Side-chain replacements in a minibinder against a Bacillaceae glyoxalase-family protein

The starting design was a 64-residue minibinder that laid three helices against the strands, loops and a helix of its target, a glyoxalase/fosfomycin resistance/dioxygenase domain-containing protein from Bacillaceae. All structures and binding effects described here were predicted by computation, and none was measured in a laboratory.

Target sequence: MKTLNIHHVGFEVKSQELTRFIYEKYLGFRTEQYMELEGEKIVFLVNDRLRIELIENGRIDEKGLYEAHICFETDCLQILNEKDVSILEGPIRMGNGWTIVFIEGNNGERIELLKRI

Starting design: QNDIDILRVIAVMKEALRNSSGDPKDQIEALMRVLKSFLDSADDDDPGAKALRQLYDGLENALQ

Folding the sequences together gives this model.
């Protein structure tokens, strides 16, 4: 099986609006899309090399509870049929046509898989 | 010294990808090197260290 392309790096932040402003002004990102999913404000920022997902979590404690994840793009979600795969969330069909799922990695981390169509 | 600055991490990751090939394996390895560099200089209880370890581990899974 070939190595999957990185789709984005995701971070939970206390304020996506404030974080977005800094990334756009100082790091050359632009807003790709904004969405609200189950009450969470999510923004995707892009430049020519990197896509960042900011997920607003008002309960985040700046001293200790940053959550982050990598999303890989795939043409196929057949891995979800394997018995050794632990699904943490999803599959979720998003309004832009994407299907996402979170699975558990070997060290307990969240890994996102994304299929565009 | 030991406080991870996510803004700097993102800036370095952006440049590492700008300098890498378009091959997915090269991109994953470039990001892992960046994350390891920040993690090697950080305290284990740094609030940002957990996030970077999560990213590193996720990237490492893709190479296996």
């Amino acid at each position: 099986m070939k190595t999957l392309n990185i789709h984005h790096v995701g971070f939970e932040v206390k304020s996506q609006e404030l974080t977005r402003f800094i990334y756009e002004k100082y790091l050359g990102f632009r807003t790709e899309q904004y969405m609200e999913l189950e009450g969470e404000k999510i923004v995707f920022l892009v430049n020519d090399r990197l896509r960042i997902e900011l997920i607003e979590n008002g309960r985040i404690d700046e001293k200790g509870l940053y959550e982050a994840h990598i999303c890989f793009e795939t043409d196929c979600l057949q891995i979800l049929n394997e018995k050794d795969v632990s699904i943490l969330e999803g599959p979720i069909r998003m309004g832009n046509g994407w299907t996402i799922v979170f699975i558990e990695g070997n060290n307990g981390e969240r890994i996102e898989l994304l299929k565009r169509i | 010294q030991n406080d991870i600055d996510i803004l700097r991490v993102i800036a370095v990751m952006k440049e590492a990808l700008r300098n890498s090939s378009g091959d997915p394996k090269d991109q994953i390895e470039a990001l892992m090197r960046v994350l390891k560099s920040f993690l090697d200089s950080a305290d284990d209880d740094d609030p940002g260290a957990k996030a970077l370890r999560q990213l590193y581990d996720g990237l490492e899974n893709a190479l296996q």

The binder's first helix set Ile6, Leu7 and Ile10 against a largely hydrophobic target patch that included Phe11, Tyr23 and Leu27. The second helix placed Pro24 and Ile28 near the target's N-terminus. The third rested Leu55 and Leu59 on the target's strands, with Lys50, Gln54, Asp57 and Asn61 making polar contacts alongside. Each mutant was compared with the parent sequence, meaning the best design up to that point. Replacements always refer to the binder.

The mutant I10K/A51F ranked far lower than the starting design, and no reliable complex was predicted. Ile10 had nestled among target Phe11, Tyr23, Leu27, Phe29 and Ile52, while Ala51, in the third helix, had touched target Tyr66. Burying a lysine charge in that oily pocket was probably costly, although the bulky phenylalanine could also have been responsible.

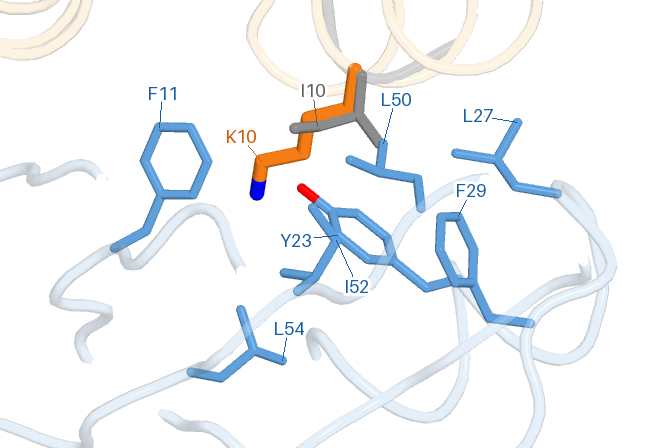
I10K on the parent's pose near target Phe11, Tyr23 and Leu27, with the old side chain gray, the new one orange and target residues blue. The close-ups each come from a single predicted structure, whose polar contacts are dashed; the description keeps to bonds found in a majority of the models.

L55K/D57H, in the third helix, was also strongly disfavored by the calculation and gave no dependable pose. Leu55 had covered target Val9, Phe11, Ala68, His69 and Ile70, a mostly nonpolar surface ill suited to lysine. Asp57 had hydrogen-bonded to target Asn107 and lain against Glu109. Either replacement could have caused the decline.

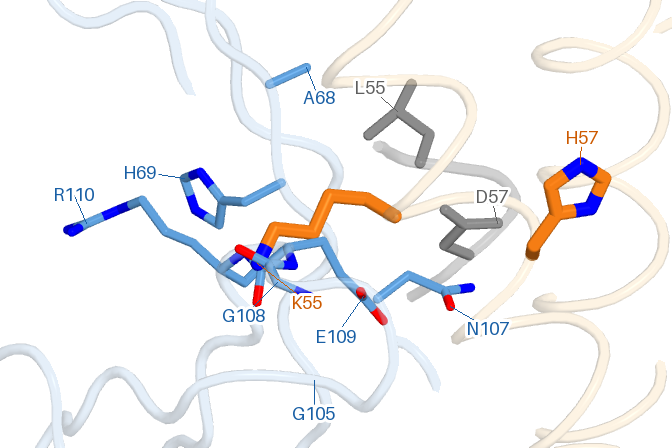
L55K/D57H on the parent's pose near target Ala68, His69, Asn107 and Glu109.

D57K on its own left the ranking about level and was not kept. Lysine gave up the hydrogen bond to target Asn107 but still touched Glu109, removing a close pairing of negative charges. These effects may have offset each other. The tolerance of this position suggested, without proving it, that L55K had been the more harmful half of the previous mutant.

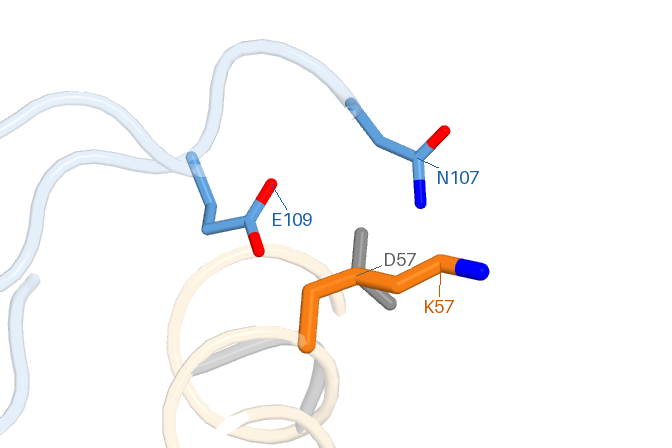
D57K beside target Asn107 and Glu109.

With L31E/A51F, the modelled interface deteriorated sharply and no trustworthy pose remained. Leu31, in the second helix, had only grazed target Ile6, so glutamate may have disturbed the binder's own packing. Phenylalanine may instead have been too large for the space beside target Tyr66. A51F had now appeared in two poorly ranked mutants, but never alone.

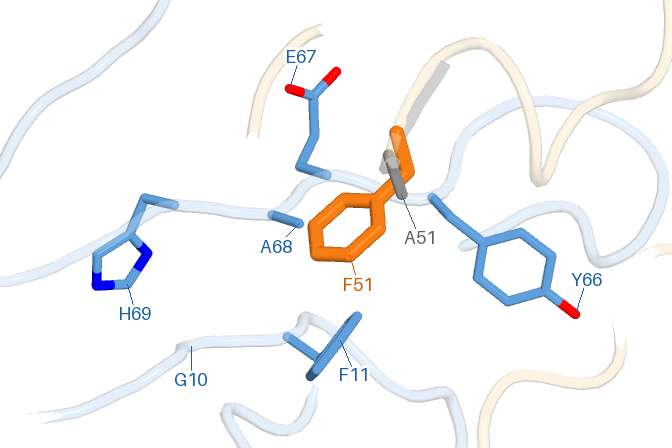
A51F on the parent's pose near target Tyr66, Glu67 and Ala68.

I10V was expected to be a stronger binder and became the parent sequence. Valine, one methylene group smaller, reached the same target pocket as isoleucine. Binder Lys14 lost its hydrogen bond to the backbone of target Leu27 but now touched Phe29. Binder Ala11 met target Leu27, and the backbone of binder Ser20 hydrogen-bonded to target Arg49. The smaller side chain plausibly let the first helix settle closer.

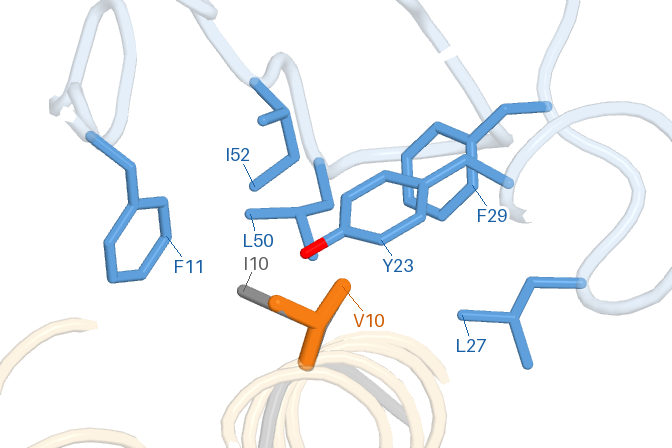
I10V among target Phe11, Tyr23, Leu27, Phe29 and Ile52.

D3P/A51P ranked higher still, and both prolines were carried forward with Val10. Position 3, in the N-terminal loop, had no persistent target contact before or after. Position 51 exchanged its contact with target Tyr66 for a light touch on Ala68, and binder Lys14 left target Phe29. These contacts did not explain the gain. Proline restricts the backbone and can suit the beginning of a helix, so one or both replacements may have steadied the binder.

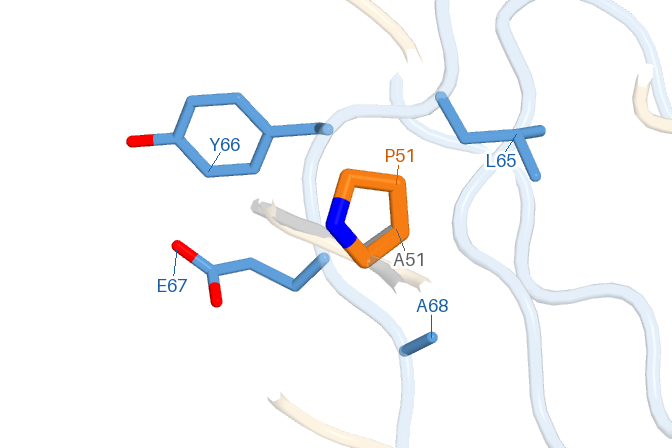
A51P near target Tyr66 and Ala68.

The double reversion P3D/V10I ranked worse, so the parent sequence stood. Asp3 made no lasting target contact, and Ile10 occupied the same pocket as valine. The hydrogen bond from binder Lys14 to target Leu27 returned, while the backbone bonds from binder Ser20 and Ser21 to target Arg49 disappeared. This largely mirrored I10V and fitted a preference for valine, though the loss of Pro3 may have contributed.

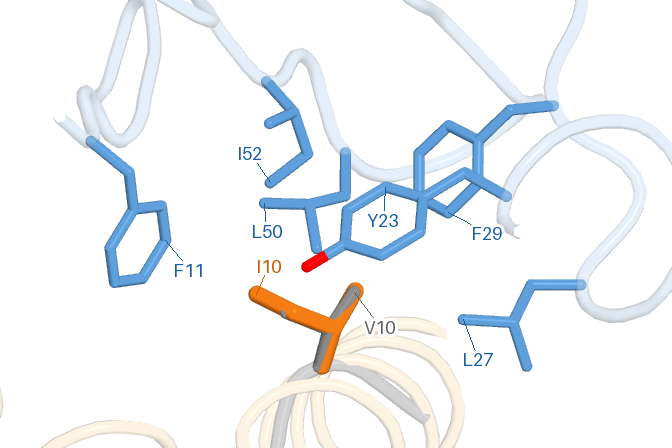
V10I among target Phe11, Tyr23, Leu27, Phe29 and Ile52.

L7P/N61T was expected to be a much weaker binder, and it docked differently. Leu7 had lain against target Ile22, Tyr23 and Leu27, whereas Pro7 ended up beside Gly105, Glu109 and Ile111. Asn61 had hydrogen-bonded to target Asn106 and Glu109, whereas Thr61 only brushed Asn47 and Arg49. Proline may have distorted the first helix and threonine may have loosened the third helix's hold, but their effects could not be separated.

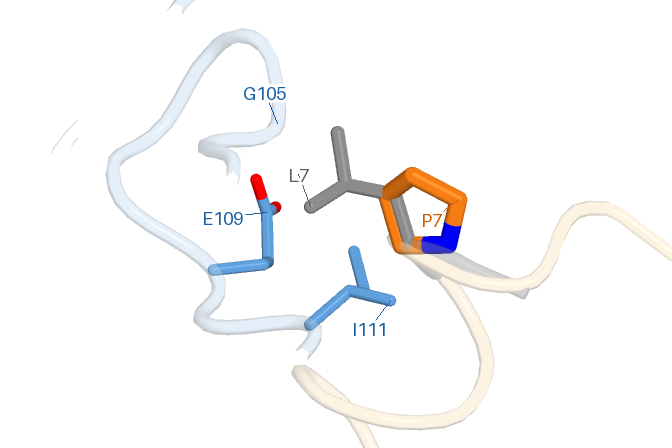
L7P beside target Gly105, Glu109 and Ile111, with the parent laid onto the new pose.

Q54S made little difference to the ranking and was not adopted. From the third helix, Gln54 had hydrogen-bonded to target Glu67 and the backbone of Ala68. The shorter serine only skimmed target Ala68 and Glu109. The salt bridge from binder Lys50 to target Glu67 and the hydrogen bond from binder Asn61 to target Asn106 also vanished, so these polar links appeared dispensable.

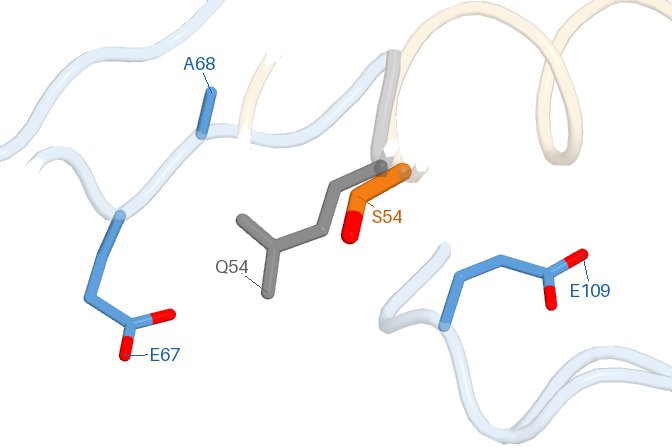
Q54S near target Glu67, Ala68 and Glu109.

The calculation heavily disfavored S20N/P24A, for which it found no convincing complex. Ser20, in the loop after the first helix, had bonded to target Arg49 through its backbone, and Pro24 had rested on target Thr3 and Asn5. Asparagine offers the same backbone groups but might have reshaped the loop, while alanine lacks proline's rigid ring. Either could have unsettled this end of the binder.

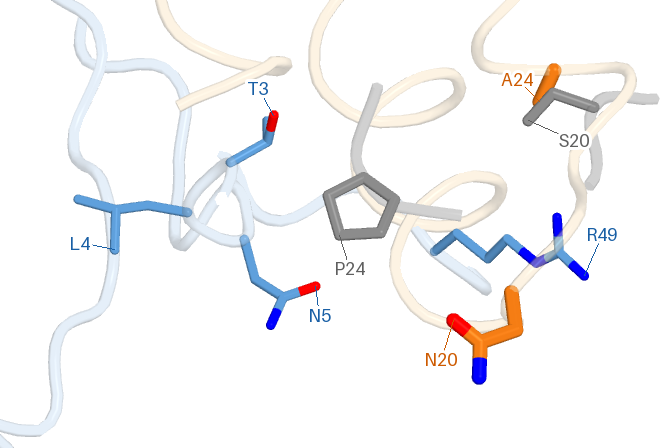
S20N/P24A on the parent's pose near target Thr3, Asn5 and Arg49.

L59W ranked far worse and could not be placed on the target with any certainty. Leu59, in the third helix, had fitted against target Ile6, Ile70 and Phe72. Tryptophan is also hydrophobic, so the likely problem was that its large, rigid indole did not fit the space.

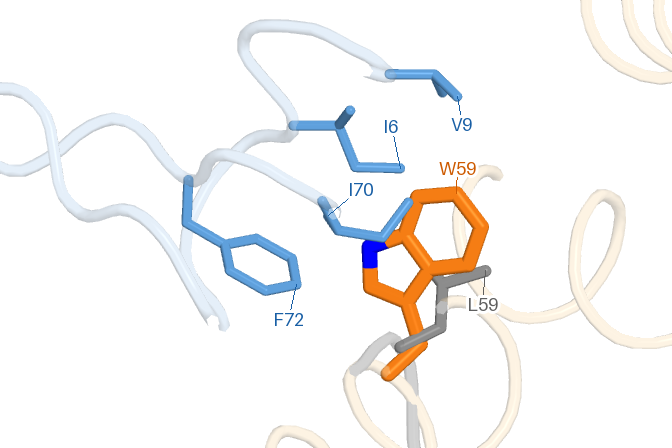
L59W on the parent's pose near target Ile6, Val9, Ile70 and Phe72.

G58A/Q64S ranked about the same as the parent sequence, which was retained. Gly58, in the third helix, had lightly touched target Phe72, Glu109 and Ile111, and the new methyl group met Ile70. The C-terminal residue traded a marginal contact with target Asn106 for one with Met1. Elsewhere, binder Met13 reached target Phe11 and binder Arg18 formed a salt bridge with target Asp48, but binder Asn61 lost its bond to target Asn106. Alanine seemed to fit, although the added contacts brought no net predicted benefit.

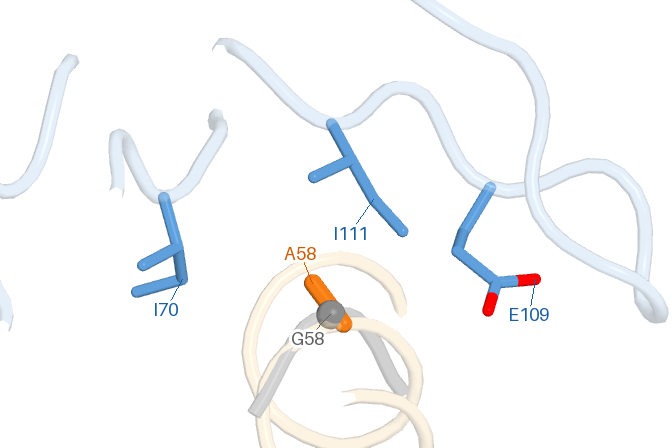
G58A near target Ile70, Glu109 and Ile111.

K25E was neither favored nor disfavored and was set aside. Both lysine and glutamate at this second-helix position only just reached target Thr3. The salt bridge between binder Arg18 and target Asp48 appeared again. The indifference to charge reversal suggested a mostly solvent-exposed site.

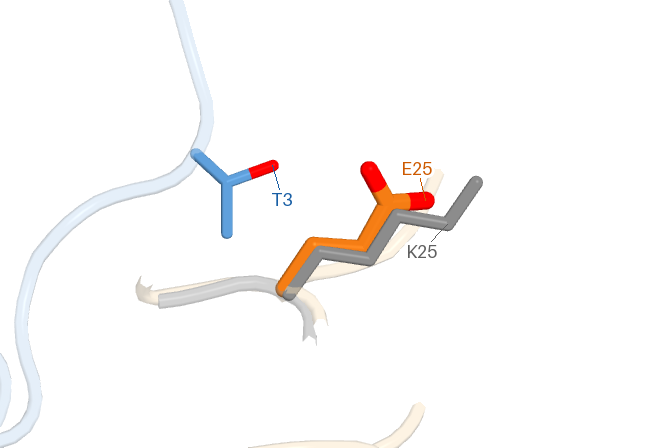
K25E near target Thr3.

I6K likewise left the ranking essentially unchanged, and isoleucine was kept. Lysine preserved the first helix's contact with target Phe11, and added a contact with Tyr66, a hydrogen bond to the Glu12 backbone and a salt bridge with Glu62. At this edge of the hydrophobic patch, its hydrocarbon stem could apparently stand in for isoleucine while its charge reached polar partners. Such exposed bonds compete with water, which may be why they added little.

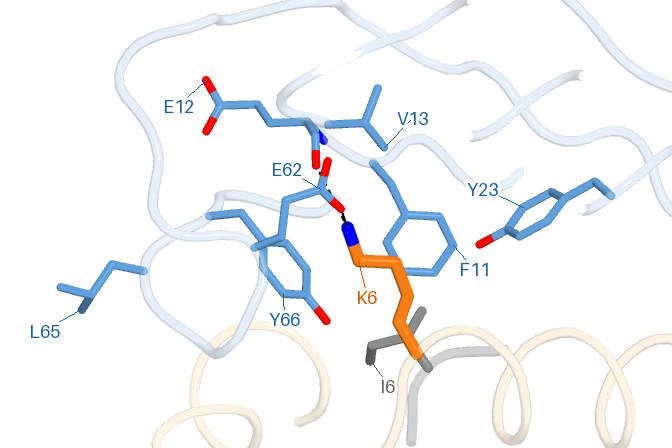
I6K near target Phe11, Glu12, Glu62 and Tyr66.

Q54E caused the modelled interface to deteriorate severely. Glutamate kept none of glutamine's contacts with target Glu67 and Ala68, and binder Lys50, Asp57 and Asn61 lost polar links to target Glu67, Asn107 and Asn106, respectively. Since serine had been tolerated, the loss of glutamine's hydrogen bonds was an insufficient explanation. More probably, the new negative charge was repelled by target Glu67 and Glu109.

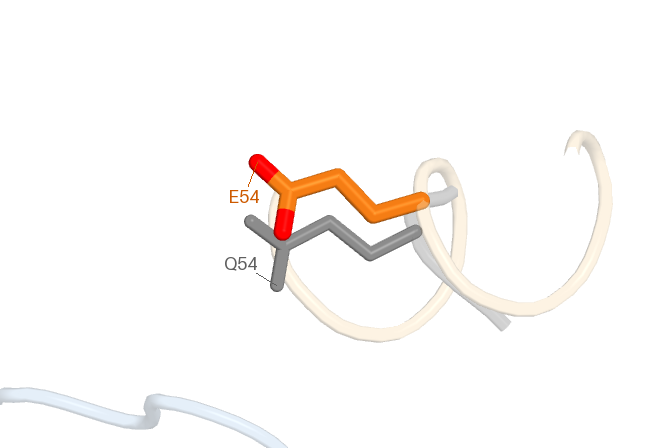
Q54E, with the parent laid onto the new pose and no target residue close enough to be drawn.

P24L ranked far lower and yielded no credible pose. Proline had capped the start of the second helix against target Thr3 and Asn5, and leucine may have been too bulky or too flexible there. This single replacement showed that losing Pro24 could suffice for a large decline, which made P24A a reasonable suspect in the earlier double mutant.

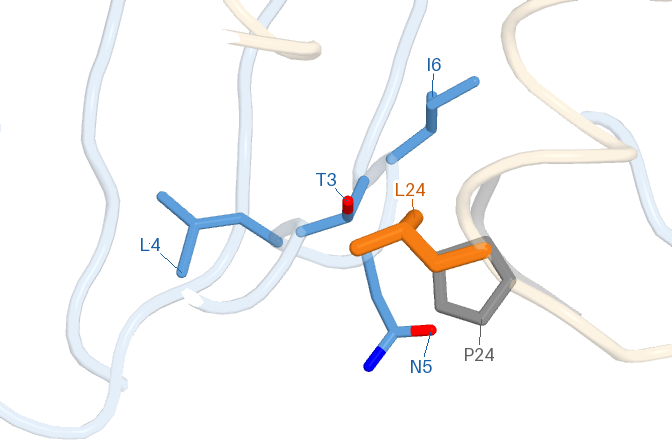
P24L on the parent's pose near target Thr3, Leu4, Asn5 and Ile6.

G58I was disfavored by the calculation. Isoleucine pressed against target Phe72, Glu109 and Ile111, which glycine had only skirted. However, binder Ile28 lost contact with target Phe72, and binder Lys50 and Gln54 lost their bonds to target Glu67. The branched side chain probably wedged the third helix outward, where alanine had been small enough to fit.

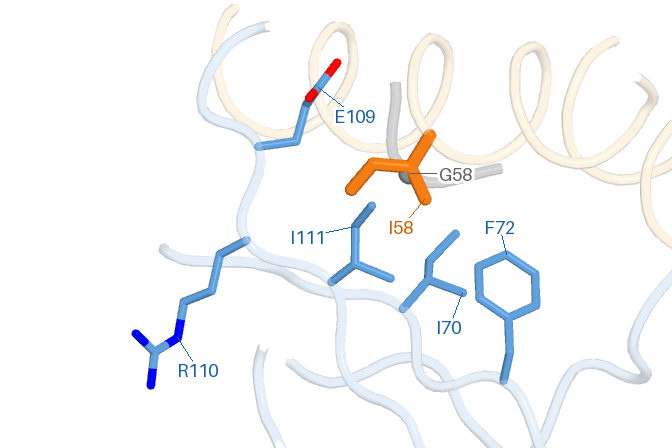
G58I near target Ile70, Phe72, Glu109 and Ile111.

The best design overall was therefore D3P/I10V/A51P, which ranked higher than the starting design and had a confidently predicted interface.

Final design: QNPIDILRVVAVMKEALRNSSGDPKDQIEALMRVLKSFLDSADDDDPGAKPLRQLYDGLENALQ

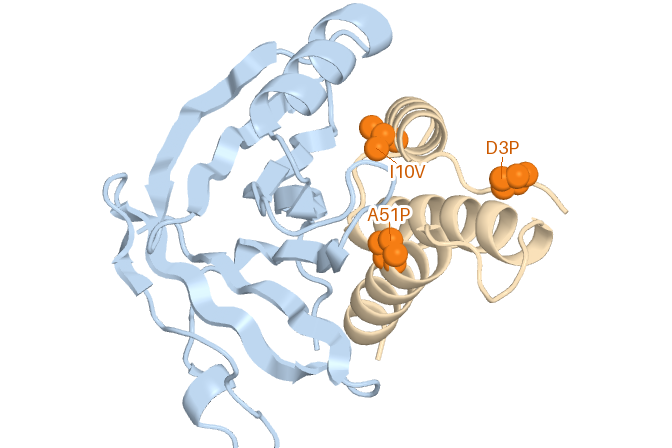
The final complex, with the target pale blue, the binder pale orange and the side chains that differ from the start as orange spheres.

The predictions favored a hydrophobic interface built from side chains of modest size. Binder position 10 did best with valine in the pocket lined by target Phe11, Tyr23, Leu27, Phe29 and Ile52. Leu7 lay beside it and Leu55 and Leu59 covered the target's strands, although only Leu59 was tested alone. Proline was preferred at position 24, and prolines at positions 3 and 51 were favored as a pair. Position 58 suited glycine or alanine, and position 54 a neutral polar residue. Positions 6, 25 and 57 tolerated changes of charge without gain.

The calculation disfavored extra bulk at positions 24, 58 and 59, and a negative charge at position 54 near target Glu67. Lysine at 10 or 55, phenylalanine at 51 and proline at 7 also appeared risky, though each was seen only in double mutants. Overall, the predictions rewarded a close fit more than additional polar contacts around the rim.